A binder for this thioredoxin, from the Bacteroidota/Chlorobiota group, faced a chemically mixed surface. The site was made mostly of loops, with a tryptophan, prolines and aliphatic side chains set among amides, charges and exposed backbone. A nanobody had to cover the nonpolar groups while leaving the polar ones with partners or with water. All structures and binding effects described here were predicted by computation, and none was measured.

Target sequence: MKNFRDLKNSNTPLLVDFWADWCQPCKMMQPILKEVKHHFGDKVNIIKVNVDKNQVAAGRYMIQNIPTIMIFKNGNTVFKQAGVMQSASLINELNKHIL

Starting nanobody: QVQLQESGGGLVQAGGSLRLSCTASGRTSSIYIMGWFRQAPGKEREFVATVYWSDGSTDYADSVKGRFTISRDNAKNTVYLQMNSLKPEDTAVYYCAAISIRSRRSRSYRAYWGQGTQVTVSS

Structure prediction before any mutation:
Amino acid sequence: MKNFRDLKNSNTPLLVDFWADWCQPCKMMQPILKEVKHHFGDKVNIIKVNVDKNQVAAGRYMIQNIPTIMIFKNGNTVFKQAGVMQSASLINELNKHIL
Amino acid sequence: QVQLQESGGGLVQAGGSLRLSCTASGRTSSIYIMGWFRQAPGKEREFVATVYWSDGSTDYADSVKGRFTISRDNAKNTVYLQMNSLKPEDTAVYYCAAISIRSRRSRSYRAYWGQGTQVTVSS
């Protein structure tokens, strides 16, 4: 994940969706994240991290349950929550870290 | 907690067959999927096969389709992987996985892993 380090350290908030192919509720996050990205445009970055293909990252952030959403800004974890999150909740959380 | 015990690995010549088994114990009532993943040295863990516990439907990686068959014994909480027409590229540590529903309210799942069983296919 070469872009992950750069994005995590950016002043622009980074939303990370930790997922796996075996996780049916993870599929619900795709349309939700599309809506969130449409709402914020370039004010947020959004990536998806497959925990089976990125075992080091999943271990580092202690990802046990998926989906898990994390938000980073300037290298710091500012939010972490397991389970499906609705777009309104994500927009509200990200608004705390814009500007 | 869910504990997984694999067996059936070993050394086999190319073209040969092996049958892996994996038995789940502990809090097994929330198991949604059981299956197999594999990891060769220096490579990422990759999906091999899964079976859905509720309806028995199966899914396979393209690389094993037609050669491997996953099956289950619900009474024993056991999943089997029949591996036929084995190739040297099937050499890996094979991990049993159980995917459980961690929370229905927040809709989160958790994976439990076995310790792995070595499969080595010689040419």

Residues are numbered sequentially along each chain, without an antibody numbering scheme. In the starting model, the nanobody's Phe37, Ile99 and Ala111 lay against the target's Trp22. In CDR3, Ser106 and Tyr109 made backbone hydrogen bonds with the target's Val84 and Ile66, respectively. Each trial mutated the nanobody and was compared with the reference, the best design up to that point.

The first trial, I99L/A111M, greatly increased predicted affinity. Both positions lie in CDR3, and their original side chains had touched only the target's Trp22. Leu99 also reached Cys23 and Ile66, while Met111 extended to Val51, Gln64 and Ile66 and formed a backbone hydrogen bond with Gln64. The nanobody's Ala97 and Trp113 joined the contact with Trp22. Fuller burial of this nonpolar patch was the likely benefit, although the two contributions could not be separated. The variant became the reference.

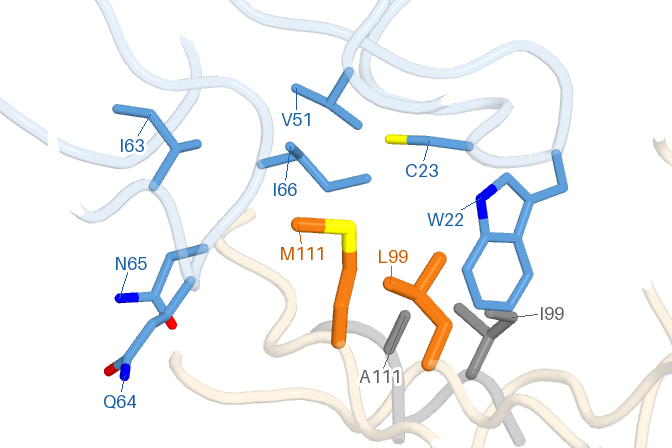
I99L/A111M near the target's Trp22, Cys23, Val51 and Ile66, with old side chains in gray, new ones in orange and target residues in blue. Only one of the repeated predictions is pictured each time, with dashes for its possible hydrogen bonds; the discussion ignores those that don't recur across predictions.

With S106P/R107S/S108G, predicted binding was much weaker. This CDR3 stretch had bonded to the target's Val84 through Ser106, covered Met28 and Val84 with Arg107, and met Ala82 with Ser108. The variant could not be placed reliably on the target. Proline lacks a backbone NH, and serine and glycine offer little nonpolar surface, so several causes were plausible.

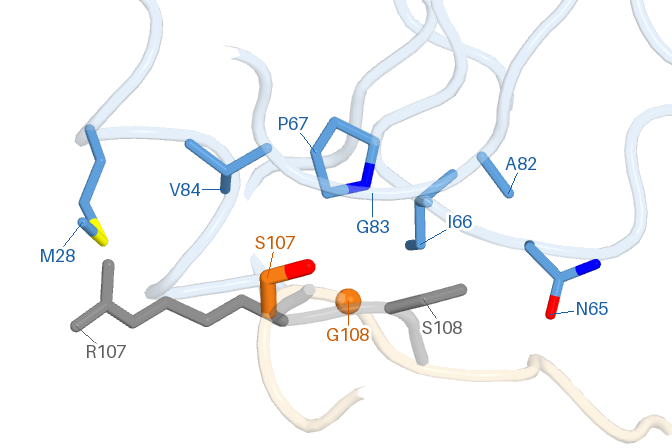
R107S and S108G near the target's Met28, Ala82 and Val84.

S106T/R110Y/M111N was also predicted to weaken binding greatly, and its binding geometry was uncertain. In the reference, Arg110 had hydrogen-bonded to the target's Gln64, and Met111 had lain among Trp22, Val51 and Ile66. Asparagine's polar amide probably suited those surroundings poorly, but the other two mutations may have contributed.

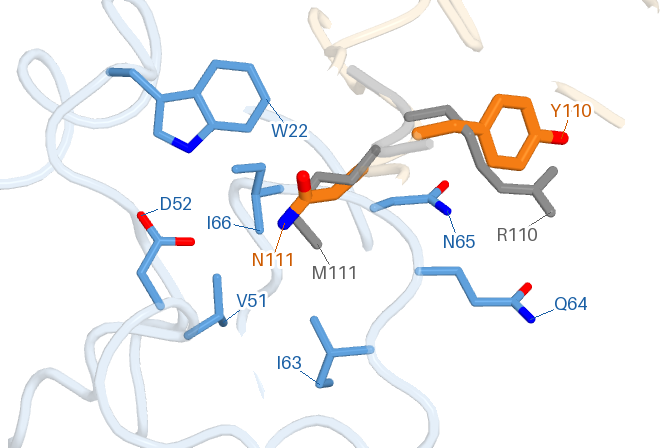
M111N and R110Y near the target's Trp22, Val51, Gln64 and Ile66.

Predicted affinity fell sharply for S108E/M111S, again without a dependable model of the complex. The mutations put a charge where Ser108 had touched the target's Ala82 and removed the long side chain that had reached Val51 and Ile66. Either could have been costly.

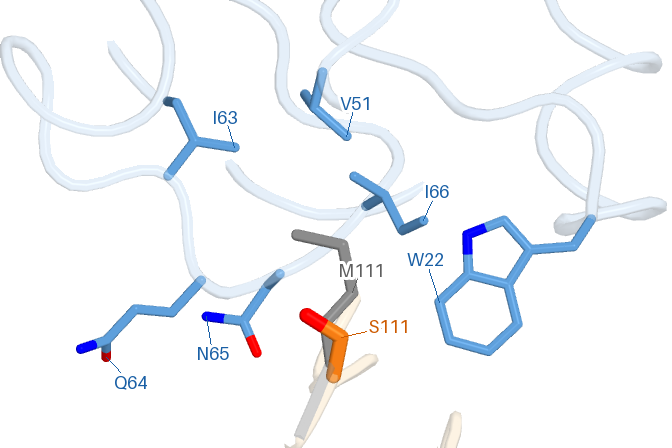
M111S, with the variant laid onto the earlier design's pose, near the target's Trp22, Val51 and Ile66.

Y32F/Y52E/Y109F decreased predicted affinity. Phe109 preserved the tyrosine's contact with the target's Pro25 and its backbone bond to Ile66. In CDR1, however, Phe32 lost Pro25, and in CDR2, Glu52 gave up a marginal contact with Gln24. The visible losses lay outside CDR3, though no single mutation could be blamed.

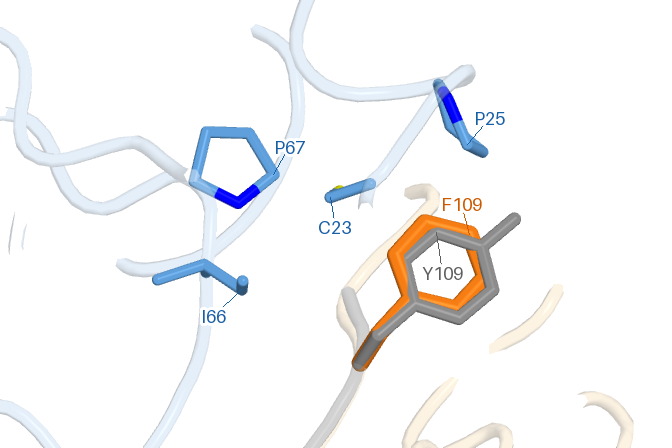
Y109F near the target's Cys23, Pro25 and Ile66.

Predicted binding was likewise weaker with Y32L/R107G/Y109F. Phe109 again kept its contacts, and Leu32 failed to hold the target's Pro25. Gly107 merely grazed the surface around Val84, where arginine had covered both Val84 and Met28. The nonpolar stem of the arginine may therefore have been useful.

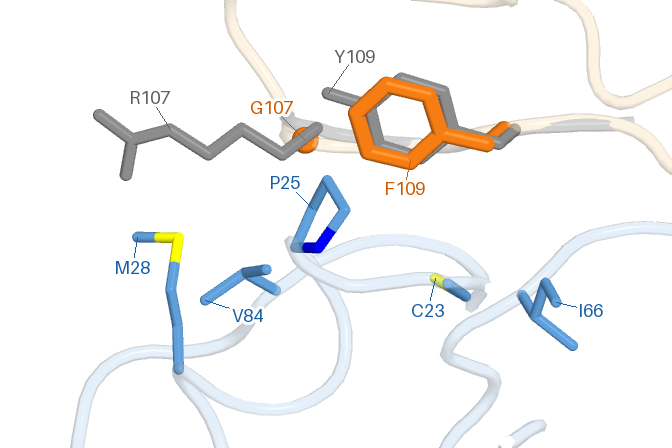
Y109F and R107G near the target's Pro25, Met28, Ile66 and Val84.

L99P/S106F caused a large drop in predicted affinity and left the nanobody's placement unresolved. Leu99 had contacted the target's Trp22, Cys23 and Ile66, and Ser106 had bonded to Val84. Proline could have shortened that reach and distorted CDR3, while a bulky phenylalanine might have disturbed the backbone pairing.

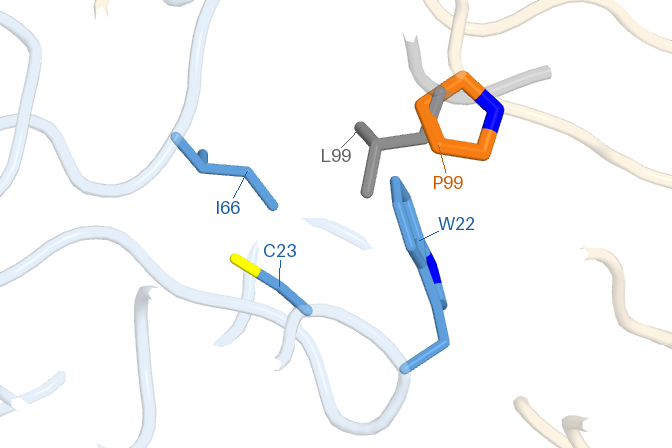
L99P near the target's Trp22, Cys23 and Ile66.

I33T/R107L/S108A was predicted to strengthen binding. Each new residue kept its predecessor's partners on the target: Trp22 for Thr33 in CDR1, Met28 and Val84 for Leu107, and Ala82 for Ala108. Leucine and alanine plausibly matched these nonpolar partners better than arginine and serine had. Elsewhere, the nanobody's Tyr52 gained a hydrogen bond to the Trp22 backbone and closer contact with Gln24, and Met111 reached Ile63, while Trp113 left Trp22. All three mutations were carried into the new reference.

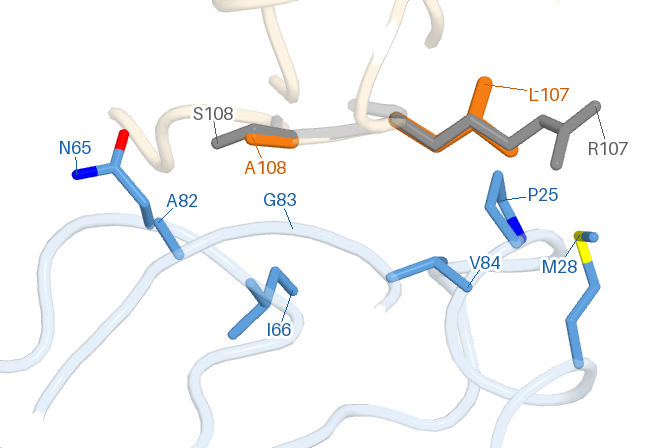
R107L and S108A near the target's Met28, Ala82 and Val84.

M111S alone lowered predicted affinity. Methionine had spanned the target's Val51, Ile63, Gln64 and Ile66, whereas serine only brushed Gln64 and lost the backbone bond to it. New contacts from the nanobody's Tyr32 to Gln24 and Thr50 to Trp22 did not compensate. This isolated change supported the value of a long nonpolar side chain at 111.

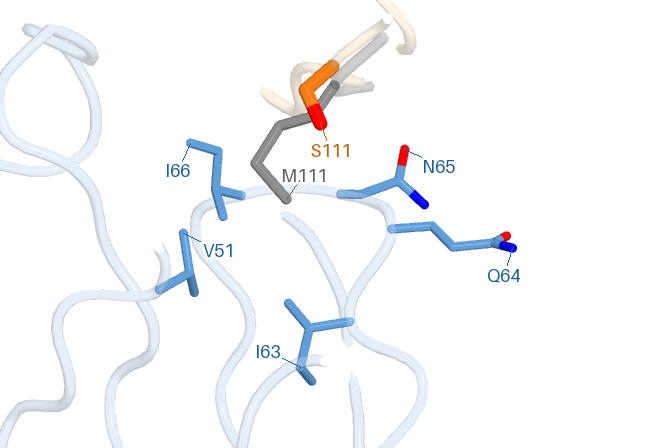
M111S near the target's Val51, Ile63, Gln64 and Ile66.

Y32W/Y52K left predicted affinity essentially unchanged. Neither new side chain held a steady contact, so the tyrosines' interactions with the target's Pro25, Gln24 and Trp22 disappeared. Around Trp22, the nanobody's Thr50 and Trp113 came into contact as Thr33 withdrew. The two tyrosines appeared dispensable, at least in this combination, and the reference was kept.

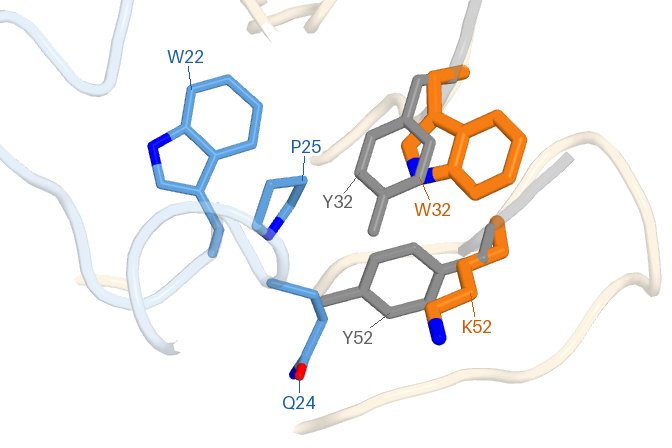
Y52K and Y32W near the target's Trp22, Gln24 and Pro25.

Y32N/T50I/L107T made predicted binding far weaker. Ile50 in CDR2 met the target's Trp22 more fully than threonine had, but Thr33 and Tyr52 lost interactions with it, and Asn32 lost Pro25. Thr107 hydrogen-bonded to the Val84 backbone yet no longer reached Met28, and Ser106 lost its own bond to Val84. A short, branched residue at 107 may have both uncovered the methionine and shifted the loop.

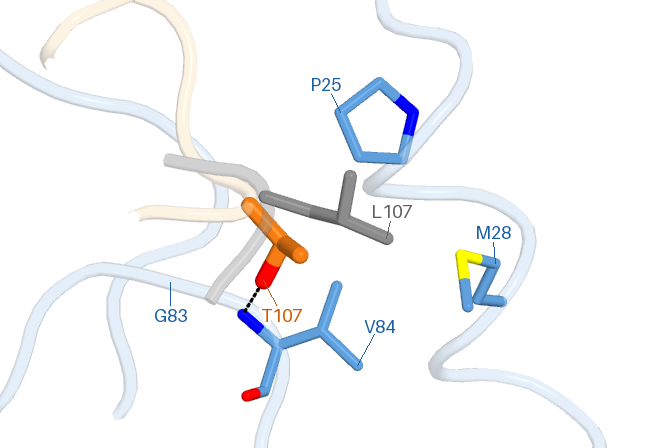
L107T near the target's Pro25, Met28 and Val84.

Predicted binding stayed about the same with R102G/L107H/Y109L, so the reference stood. Gly102 in CDR3 surrendered only a faint contact with the target's Asn65. His107 kept Met28 and Val84 and added Pro25, while Leu109 kept Pro25 and the backbone bond to Ile66 and added Cys23. Position 109 thus seemed not to require an aromatic ring, and 107 could accommodate one.

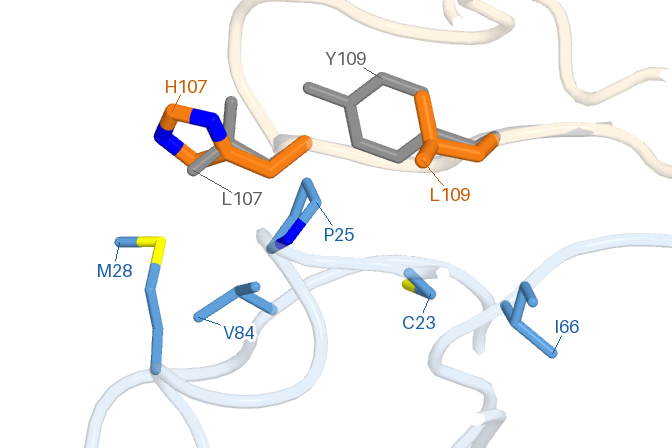
L107H and Y109L near the target's Cys23, Pro25, Met28 and Val84.

For A97V/S106E/L107I, predicted affinity decreased greatly. Val97 still touched the target's Trp22, Glu106 kept the backbone bond to Val84, and Ile107 retained Met28 and Val84 while adding a backbone bond to the latter. Farther away, the nanobody's Tyr52 lost its bond to Trp22 and contact with Gln24, and Glu44 left Lys53. These contacts did not readily explain so large a decline.

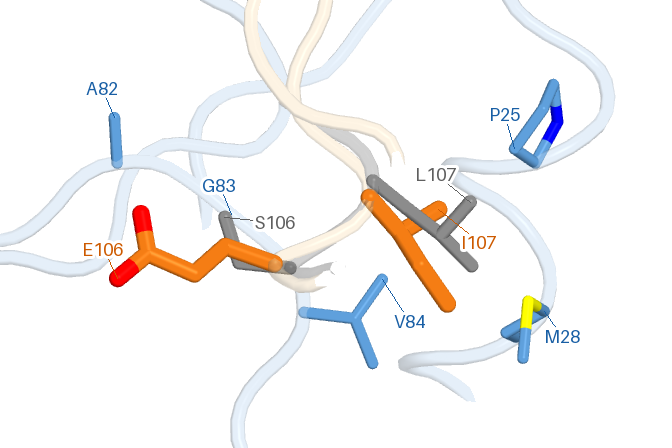
L107I and S106E near the target's Met28, Ala82 and Val84.

The single mutation Y32R increased predicted affinity. Tyrosine had rested against the target's Pro25, but arginine found no lasting partner. The nanobody's Thr50 gained contact with Trp22, while Tyr52 lost its bond to that residue and Glu44 lost Lys53. The contacts did not account for the gain, so any electrostatic or conformational benefit remained conjecture. Arg32 entered the reference.

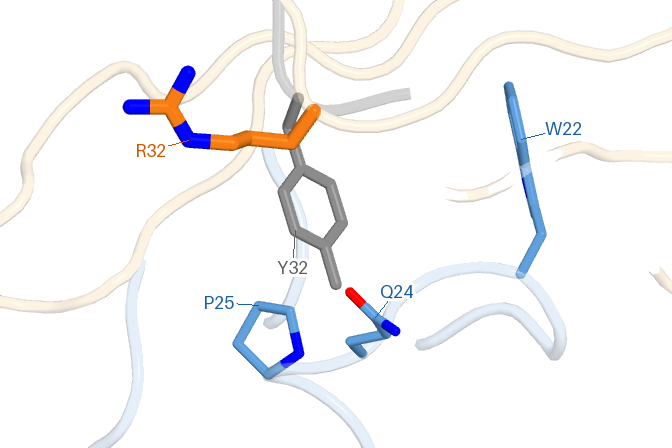
Y32R near the target's Trp22, Gln24 and Pro25.

S54T/L99M/R110H was predicted to weaken binding. Thr54 in CDR2 and His110 turned glancing contacts into hydrogen bonds with the target's Gln24 and Asn65, respectively, and Met99 kept all of leucine's partners. The nanobody's Trp113 returned to Trp22, but Met111 lost Ile63. Hydrogen bonds to exposed amides compete with water and may have repaid little of that loss.

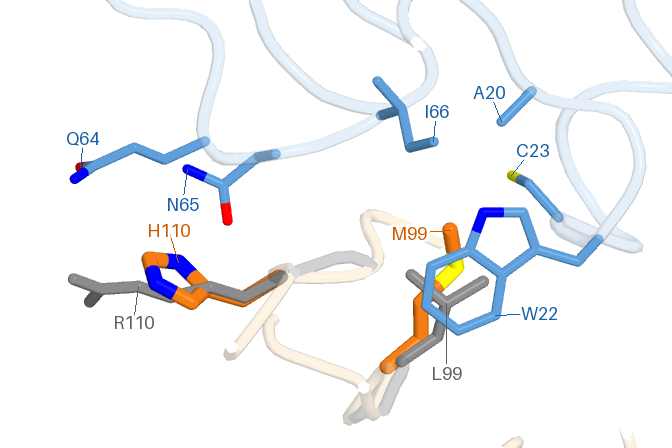
L99M and R110H near the target's Trp22, Cys23, Gln64, Asn65 and Ile66.

With S54E/R102L/R110Y, predicted binding was much weaker. Glu54 made no steady contact, and Leu102 remained as peripheral to the target's Asn65 as arginine had been. Tyr110 lay against Gln64 and Asn65 and hydrogen-bonded to Gln64, but Met111 again lost Ile63. A ring at 110 may have displaced its neighbor, although neither this trial nor the previous one isolated that effect.

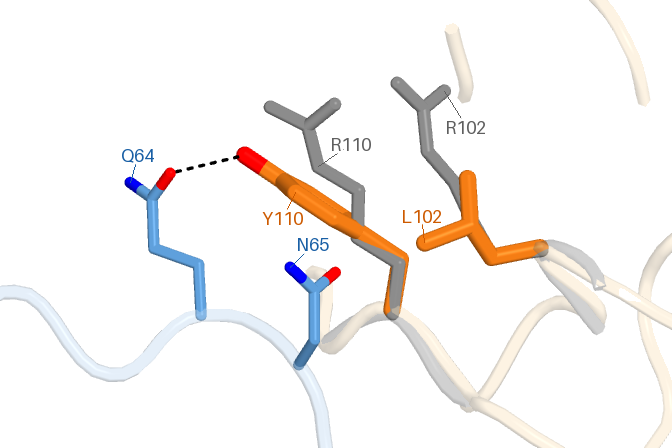
R110Y and R102L near the target's Gln64 and Asn65.

L107V on its own sharply reduced predicted affinity. Valine touched the target's Pro25 and Val84 and formed a backbone bond with Val84, but fell short of Met28. The nanobody's Ser106 lost its bond to Val84, Ala108 left Ala82, and Leu99 left Ile66. Threonine and isoleucine, which also branch at the β-carbon, had appeared in similarly poor variants, suggesting that branching near the backbone disturbed the seating of CDR3.

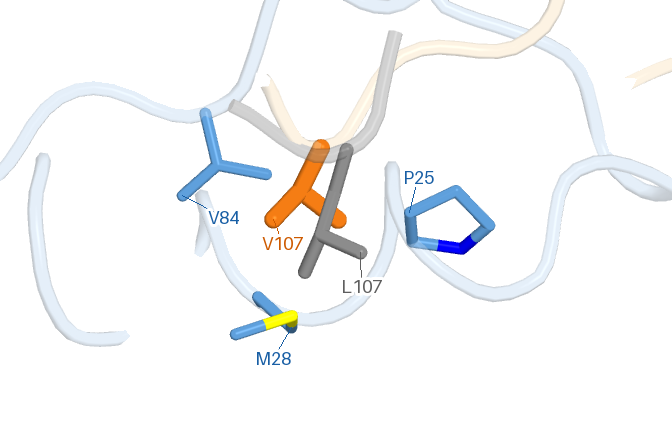
L107V near the target's Pro25, Met28 and Val84.

The best design overall carried Y32R/I33T/I99L/R107L/S108A/A111M. Its interface was modelled with confidence, and its predicted binding was far stronger than that of the starting nanobody.

Final nanobody: QVQLQESGGGLVQAGGSLRLSCTASGRTSSIRTMGWFRQAPGKEREFVATVYWSDGSTDYADSVKGRFTISRDNAKNTVYLQMNSLKPEDTAVYYCAALSIRSRRSLAYRMYWGQGTQVTVSS

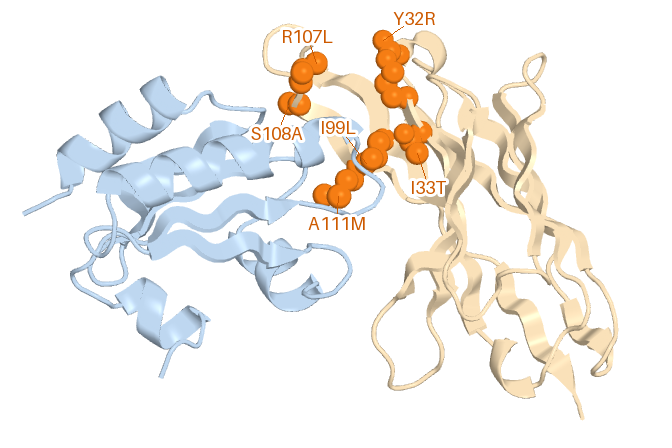
The final complex, with the target in pale blue, the nanobody in pale orange and side chains that differ from the start as orange spheres.

The predictions favored a binder that surrounded the target's Trp22, here with Thr33, Phe37, Thr50, Tyr52, Ala97 and Leu99, and that anchored CDR3 through backbone bonds from 106 to Val84, 109 to Ile66 and 111 to Gln64. They favored a long nonpolar side chain at 111 for the target's Val51, Ile63 and Ile66, leucine at 99 for Cys23 and Ile66, and small residues at 106 and 108. Position 107 was best served by a side chain that reached Met28 and Val84 without β-branching, such as leucine. Position 109 appeared to accept aromatic or aliphatic contact with Pro25, and arginine was preferred at 32 for reasons that remained unclear. The predictions argued against shortening 107 or 111 and, less conclusively, against proline at 99 or 106 and against pursuing peripheral hydrogen bonds at the expense of nonpolar contact.